Designing a minibinder against a bacterial protein tyrosine phosphatase

The target was a bacterial protein tyrosine phosphatase, with this sequence: MELTAPYDNPYQGDTARVLFVCSVGLLRSPTAAAYFSGQGYNTRSCGSSVGMALIPISANLIEWAHQIVFMRYENKRETLALFQESDTVRDAIERKSVVFGIEDDFNYMQPELISELESCKHKLISVSRS

The starting minibinder was: QSEREIEMHKEFFKEFKKEYDKTMERYERRLEDLEDEGDEEERKRIRERIEYLTRQFENFLDYLKEEAKDNPEIREALKKV

Folding the sequences together gives this model.
Amino acid sequence: MELTAPYDNPYQGDTARVLFVCSVGLLRSPTAAAYFSGQGYNTRSCGSSVGMALIPISANLIEWAHQIVFMRYENKRETLALFQESDTVRDAIERKSVVFGIEDDFNYMQPELISELESCKHKLISVSRS
Amino acid sequence: QSEREIEMHKEFFKEFKKEYDKTMERYERRLEDLEDEGDEEERKRIRERIEYLTRQFENFLDYLKEEAKDNPEIREALKKV
Repeated sequence: MELTAPYDNPYQGDTARVLFVCSVGLLRSPTAAAYFSGQGYNTRSCGSSVGMALIPISANLIEWAHQIVFMRYENKRETLALFQESDTVRDAIERKSVVFGIEDDFNYMQPELISELESCKHKLISVSRS
Repeated sequence: QSEREIEMHKEFFKEFKKEYDKTMERYERRLEDLEDEGDEEERKRIRERIEYLTRQFENFLDYLKEEAKDNPEIREALKKV
């Protein structure tokens, strides 16, 4: 039996899946996710801060991602600490991740944040992974 | 602004509002628990977290409210909350 559903699925084929990570997950990483989704990436966002992240990073999100983008190194360090009991997850984080180095002093969708994100675009994998 | 960006704003609002409400409820409940213990240092830390999170969520909402002036899809999404 074939199930037909109305898909809100703008992603076709082998589109790169990119996870963006900041502290709380409300300003920098959602801005990055929205901005790069507009450029064809399949994006998600989350936060690394224990107890404060609205959508905390998880092993499922790490597995889903082809690339993980940390806004700052502290986000990567916090994430590695969350998974210190799992070599497999930590290895995936190390293999998949890059750090943009974007400070935590921007509003959601602030033009200056967009400029910073664009300047880091060269660190992203290709939109089509073919 | 592309259609994909607009869809992401709408998805973020729906999901963030839900998680924000749950998180704030958890923090308020923890403040109530700490009140009887007299641990003013931990209560101060929780209040600072509440204030920080409130400002971040309001910052996110301020963007959406401005976008809603010219974007009926975002305007409608804000009404469903």

Nothing here was measured experimentally; all structures and effects on binding are computational predictions.

With E11R introduced in the binder's first helix, the predicted affinity rose. The glutamate had made no steady contact, and the arginine only grazed target Y7. Elsewhere, binder F12 picked up target S45, while binder E5 and T23 lost their packing on target A34 and L54. These small shifts did not explain the gain, but the design became the current lead.

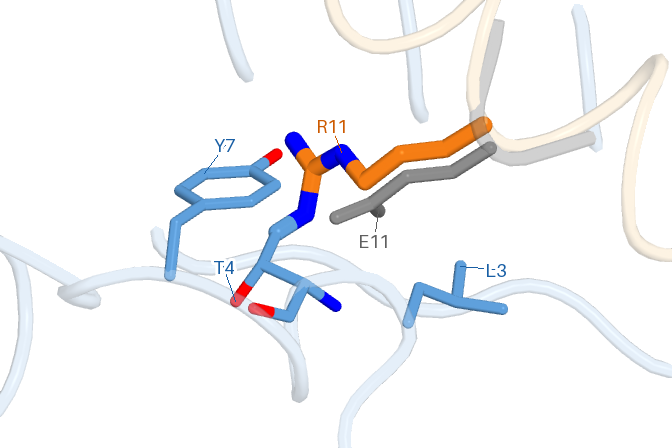
E11R near target L3, T4 and Y7, with the old side chain gray, the new one orange and target residues blue. Throughout, dashed lines are the polar contacts of just the one model drawn; the text counts only contacts that most of the models share.

As for R4D+R11M+Y20L+Y52F, the binder ended up far worse in the prediction, with no reliable pose. In the lead, binder R4 had hydrogen-bonded to target Y11 and packed against it and S37, and binder Y52 had rested on target V24 and M52. Binder R11 and Y20 were marginal. A short, acidic aspartate might not replace the arginine, though no single mutation could be blamed.

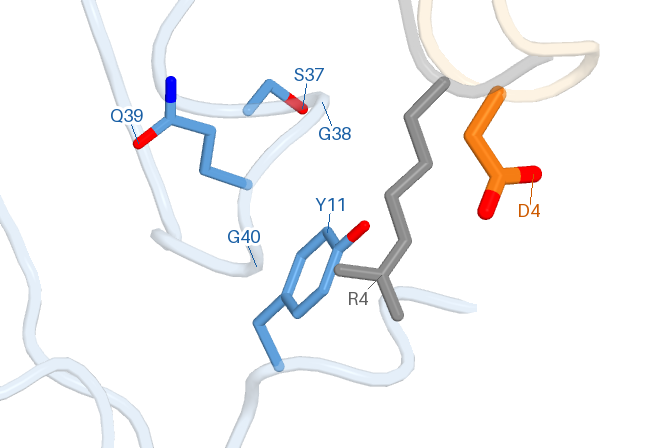
R4D, overlaid on the earlier design's pose, near target Y11, S37 and G38.

The computed effect of F12Q+F16R+T23R+Y52T on binding was positive. Both first-helix phenylalanines had offered only packing. Binder Q12 still lay on target P30, but also hydrogen-bonded to its backbone and to S45 and Y108. Binder R16 kept the packing on target L26 and I55 and added hydrogen bonds to S45 and the G25 backbone. Where T23 had brushed target L54, R23 packed on it and bonded to the backbone of the G51–A53 loop. On the second helix, T52 kept target M52 but lost V24. Long polar side chains seemed to suit a surface mixing hydrophobic residues with accessible backbone, although the credit belonged to the set. All four were carried forward with R11 as the current lead.

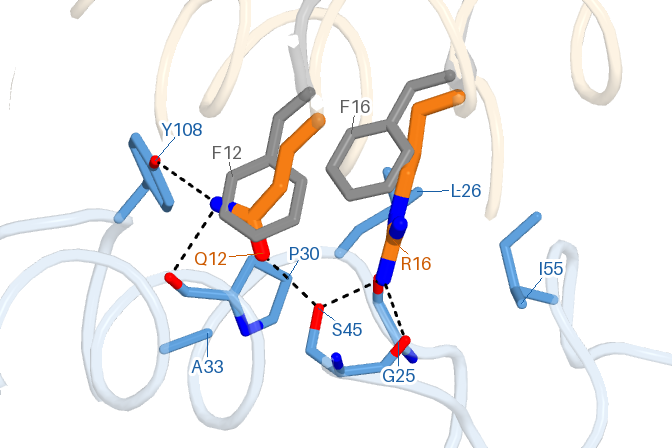
F16R and F12Q among target G25, L26, P30, S45, I55 and Y108.

The predicted effect of H9M+K44R+R49K+T54N was much weaker binding, and the binder could not be placed with confidence. Binder H9 had hydrogen-bonded to target Y108 and packed on Y108 and M109, and binder R49 had lain against target G51 and M52. Binder K44 and T54 had no steady contacts. Methionine cannot reproduce the histidine's hydrogen bond, which made H9M a plausible suspect.

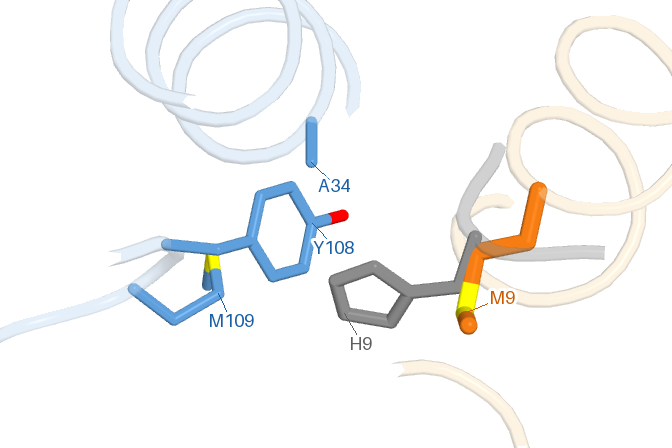
H9M beside target A34, Y108 and M109.

With R4A+M8I+Y20H+R49F introduced, the modelled affinity fell sharply, again without a dependable pose. In the current lead, binder R4 bonded to the backbone of target S37, G40 and Y41, which an alanine side chain cannot do. Binder M8 lay on target A34 and S37, where a branched isoleucine might fit less easily against the helix. The mutations at binder Y20, which skimmed target L54, and at R49 could also have contributed.

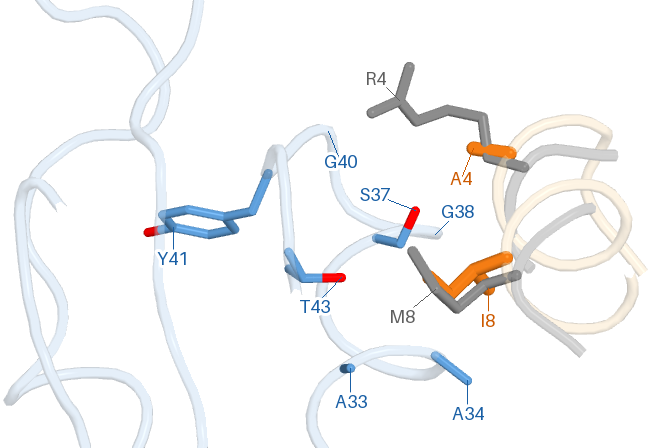
M8I and R4A near target A34, S37, G40 and Y41.

As for E15A+R16Y+K18F+N59D, the binder was predicted to bind far worse, and no trustworthy complex emerged. Binder E15 had packed on target L3 and I55, while K18 had no stable partner. R16Y replaced the arginine that reached target G25 and S45. On the second helix, N59 had packed on target L27 and N107 and bonded to N107 and the Y108 backbone. Aspartate has no side-chain hydrogen to donate and adds a charge, so it may have suited that loop poorly.

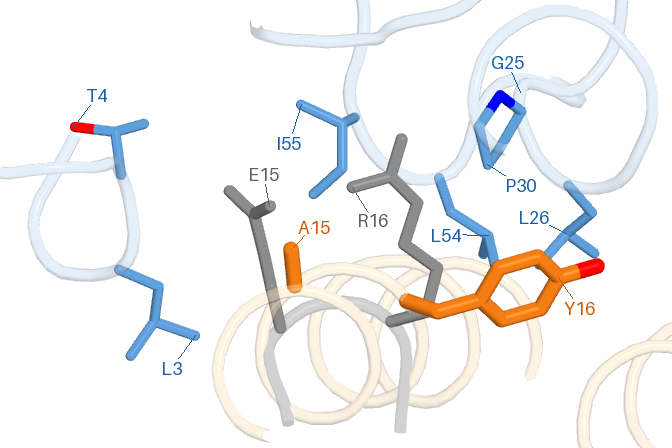
R16Y and E15A, overlaid on the earlier design's pose, near target L3, G25, L26 and I55.

The predicted effect of R4W+E15D+E19Q+R23Q was negative. Binder W4 lost the arginine's backbone hydrogen bonds and only skimmed target S37 and G38. The shorter D15 hardly reached target I55, and Q19 kept L54 but let go of I55. Binder Q23 still packed on target L54, but of its backbone partners retained only G51. Contacts thinned along the first helix, and the cost may have been cumulative.

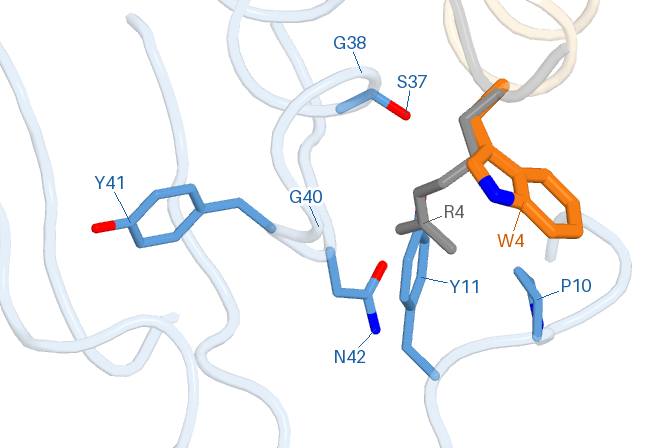
R4W near target S37, G38, G40 and Y41.

The expected effect of R4S alone was that binding got neither stronger nor weaker, and the current lead stayed. The serine gave up target G40 and Y41 but hydrogen-bonded to both the backbone and side chain of S37. Arginine's reach was thus dispensable, perhaps so long as a polar contact remained at this end of the target helix.

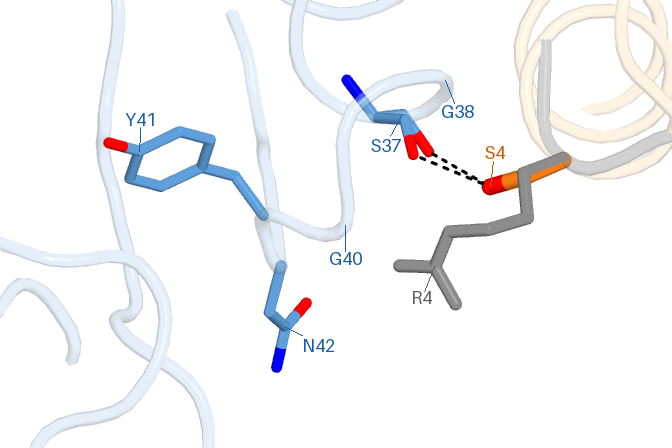
R4S near target S37, G40 and Y41.

With R11E+Q12L+K44R+R49I introduced, the computed affinity held steady, so none was kept. Binder L12 lost the glutamine's hydrogen bonds but stayed on target P30, and binder I49 kept target M52 without G51. Neither E11 nor R44 made steady contact. Binder R16 and F60 gained packing on target L54 and L26, respectively, which may have compensated. In this setting, neither R11 nor the hydrogen bonds of Q12 looked essential.

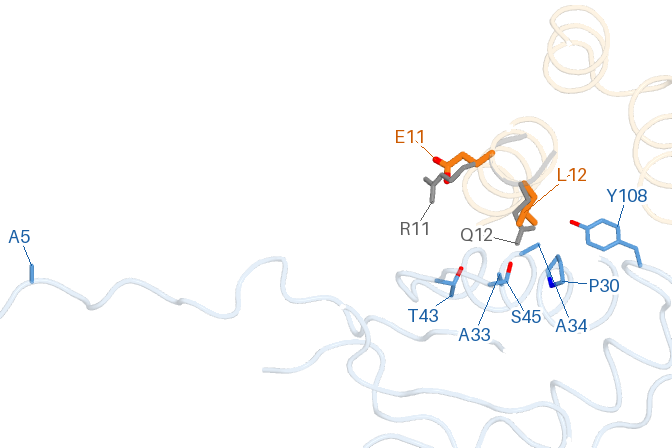
Q12L and R11E near target A5, P30, S45 and Y108.

As for L53K, the binder ended up with far weaker predicted binding and no credible pose. This second-helix leucine had packed against target M52 and L54, and here the loss could be assigned to one mutation. Lysine probably forced a charge between hydrophobic side chains, where it would shed water without finding a partner.

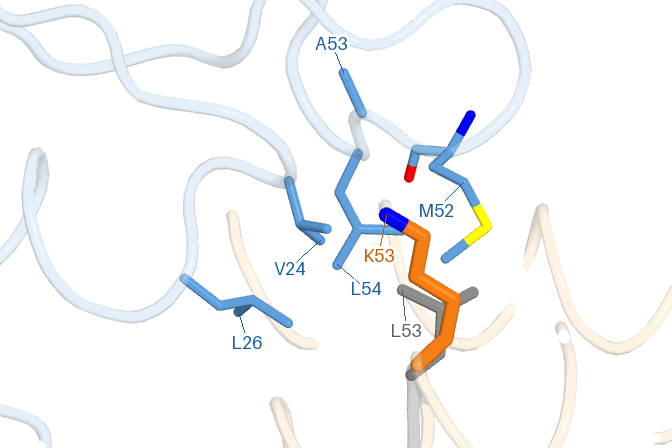
L53K, overlaid on the earlier design's pose, near target V24, L26, M52 and L54.

The modelled effect of F57L was neutral, leaving the lead unchanged. The binder's phenylalanine had packed on target L26, which the smaller leucine only brushed. Binder Q12 also lost its bond to target Y108, while R16 gained L54. The ring seemed expendable, perhaps because binder R16 and Q56 also covered target L26.

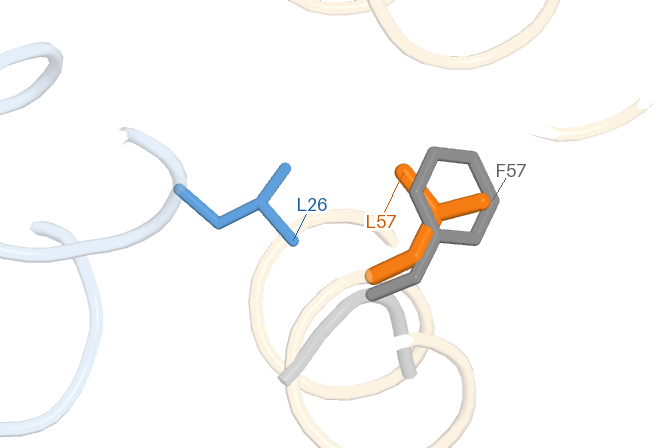
F57L beside target L26.

The predicted effect of L53V was little change in binding, and it was not adopted. Valine held on to target M52 but lost L54, which binder Y20 now packed against. Set beside the lysine, this suggested that hydrophobic character mattered more here than the leucine's full length.

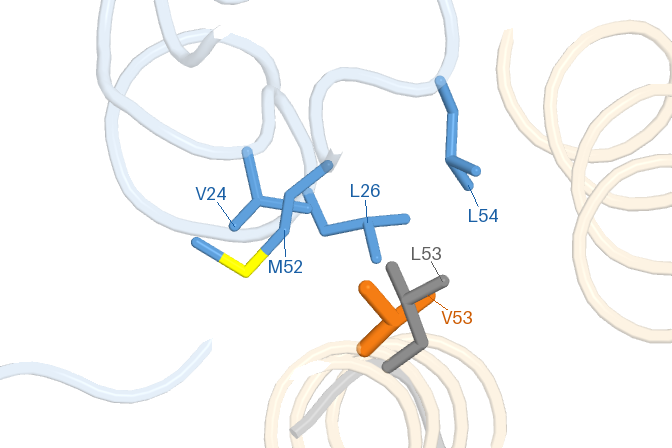
L53V near target V24, L26, M52 and L54.

With E5S introduced, the expected affinity stayed about level, and the lead was retained. The binder's glutamate had packed on A34 in the target helix, whereas serine hydrogen-bonded to that residue's backbone. One modest contact apparently substituted for another.

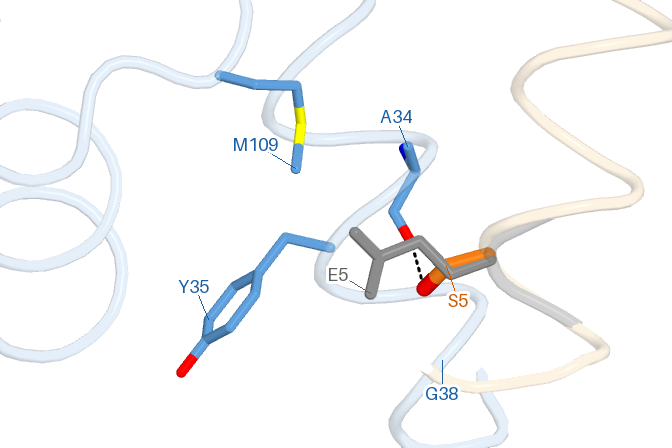
E5S near target A34, Y35 and G38.

As for R23T, the binder was predicted to bind about as well as before, so R23 stayed. Restoring the original threonine removed the hydrogen bonds to the target's G51–A53 backbone but preserved packing on L54. Those bonds, however convincing they looked, were evidently not needed to sustain the earlier gain.

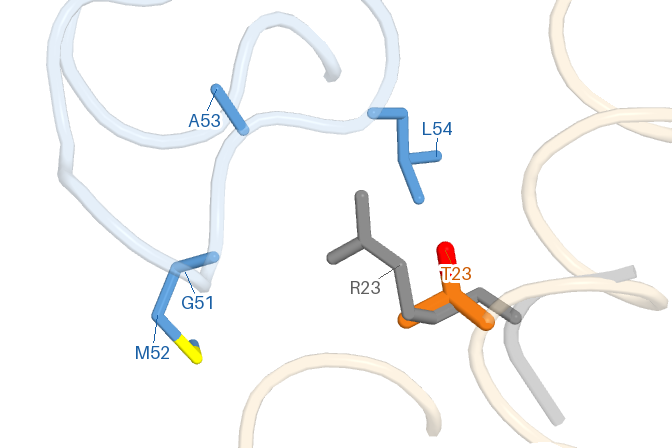
R23T beside target G51, M52, A53 and L54.

The computed effect of R16L was neutral, and it was not carried forward. Leucine gave up the hydrogen bonds to target G25 and S45 but packed on L26, L54 and I55. Added hydrophobic contact may have offset the loss, and what both side chains shared was an aliphatic stretch against target L26 and I55.

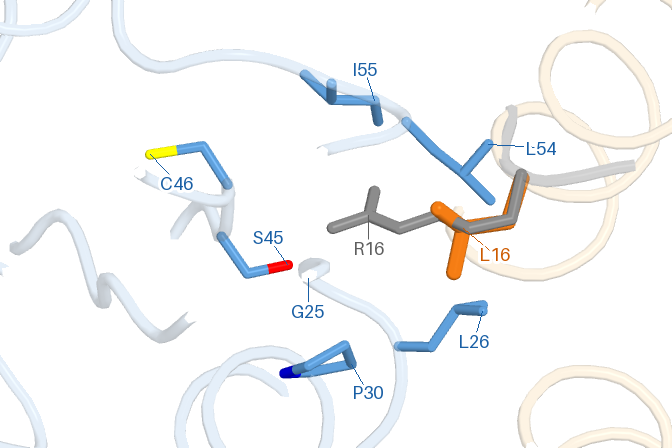
R16L among target G25, L26, S45, L54 and I55.

The predicted effect of E5D was weaker binding. Shorter by a methylene, the aspartate only grazed target A34 and G38, and binder M8 lost its packing on target S37. Since serine was tolerated, length alone was not the explanation. Aspartate may have held its charge close to the target helix while supplying neither glutamate's packing nor serine's hydrogen bond.

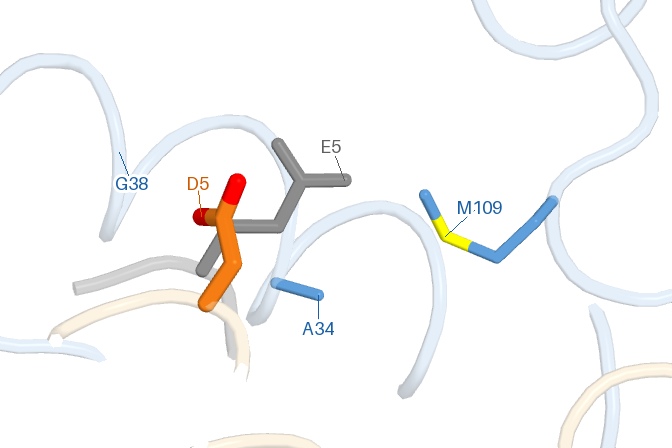
E5D near target A34, G38 and M109.

With H9M+R49V+Q56M+Y63M introduced, the predicted affinity dropped steeply, and no pose could be trusted. Binder H9 and Y63 had both packed on target Y108 and M109, so that patch lost its ring partners together. Binder Q56 had lain across target V24, L26 and L27, and R49 against G51 and M52. Both designs containing H9M had now fared badly, though it was never tested alone.

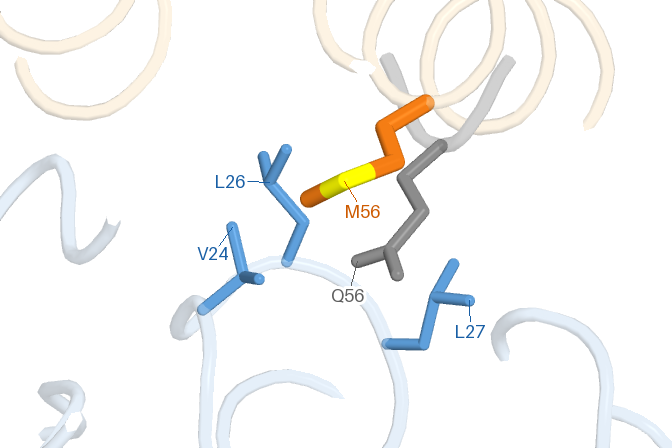
Q56M, overlaid on the earlier design's pose, near target V24, L26 and L27.

As for E5Y+R49I+L53G+F60V, the binder ended up far worse in the prediction, although it kept a pose. Binder Y5 packed on target A34 and Y35, I49 on M52, and V60 still on Y108. G53, however, lost target M52 and L54 and scarcely met L26, while binder Q12 and Y27 lost their bonds to target Y108 and G51. Glycine removes the hydrophobic side chain and tends to destabilize helices, making it a likely but unproven contributor.

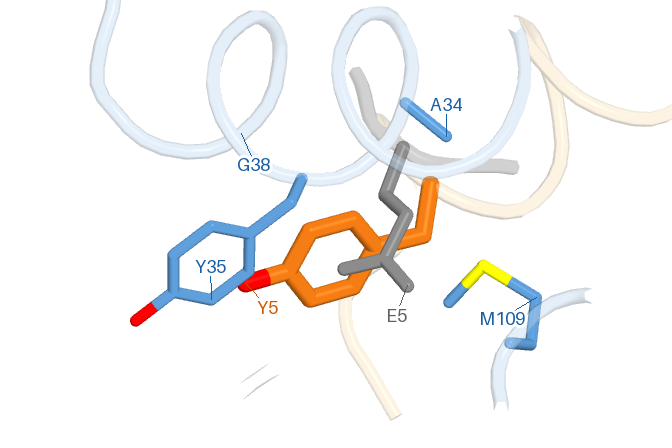
E5Y near target A34, Y35, G38 and M109.

The best design overall was E11R+F12Q+F16R+T23R+Y52T, with a confidently modelled interface and far better predicted binding than the start. Its sequence was: QSEREIEMHKRQFKERKKEYDKRMERYERRLEDLEDEGDEEERKRIRERIETLTRQFENFLDYLKEEAKDNPEIREALKKV

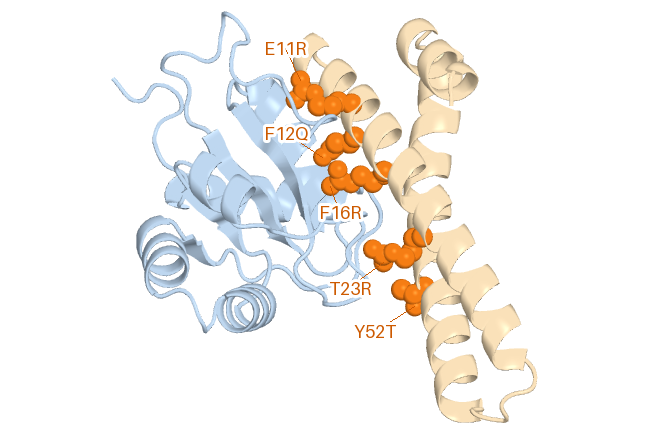
The final complex, with the target pale blue, the binder pale orange and side chains that differ from the start as orange spheres.

The predictions favored a binder that covered the target's hydrophobic loop residues with both helices. The clearest need was an aliphatic side chain at binder position 53, leucine or valine, against target M52 and L54. Binder positions 12, 16 and 23 did well as glutamine, arginine and arginine, alongside T52. Yet each tolerated a replacement that kept its packing, on target P30, on L26 and I55, and on L54, respectively, so that packing may matter more than their hydrogen bonds. Along the target helix, the predictions favored arginine or serine at binder position 4 and glutamate or serine at 5.

Binder H9, N59, F60 and Y63 around target N107–M109, Q56 on target V24, L26 and L27, and M8 on the target helix seemed worth preserving, though they were only changed in groups. The predictions argued directly against lysine at binder position 53 and aspartate at 5, and more tentatively against glycine at 53 and methionine at 9.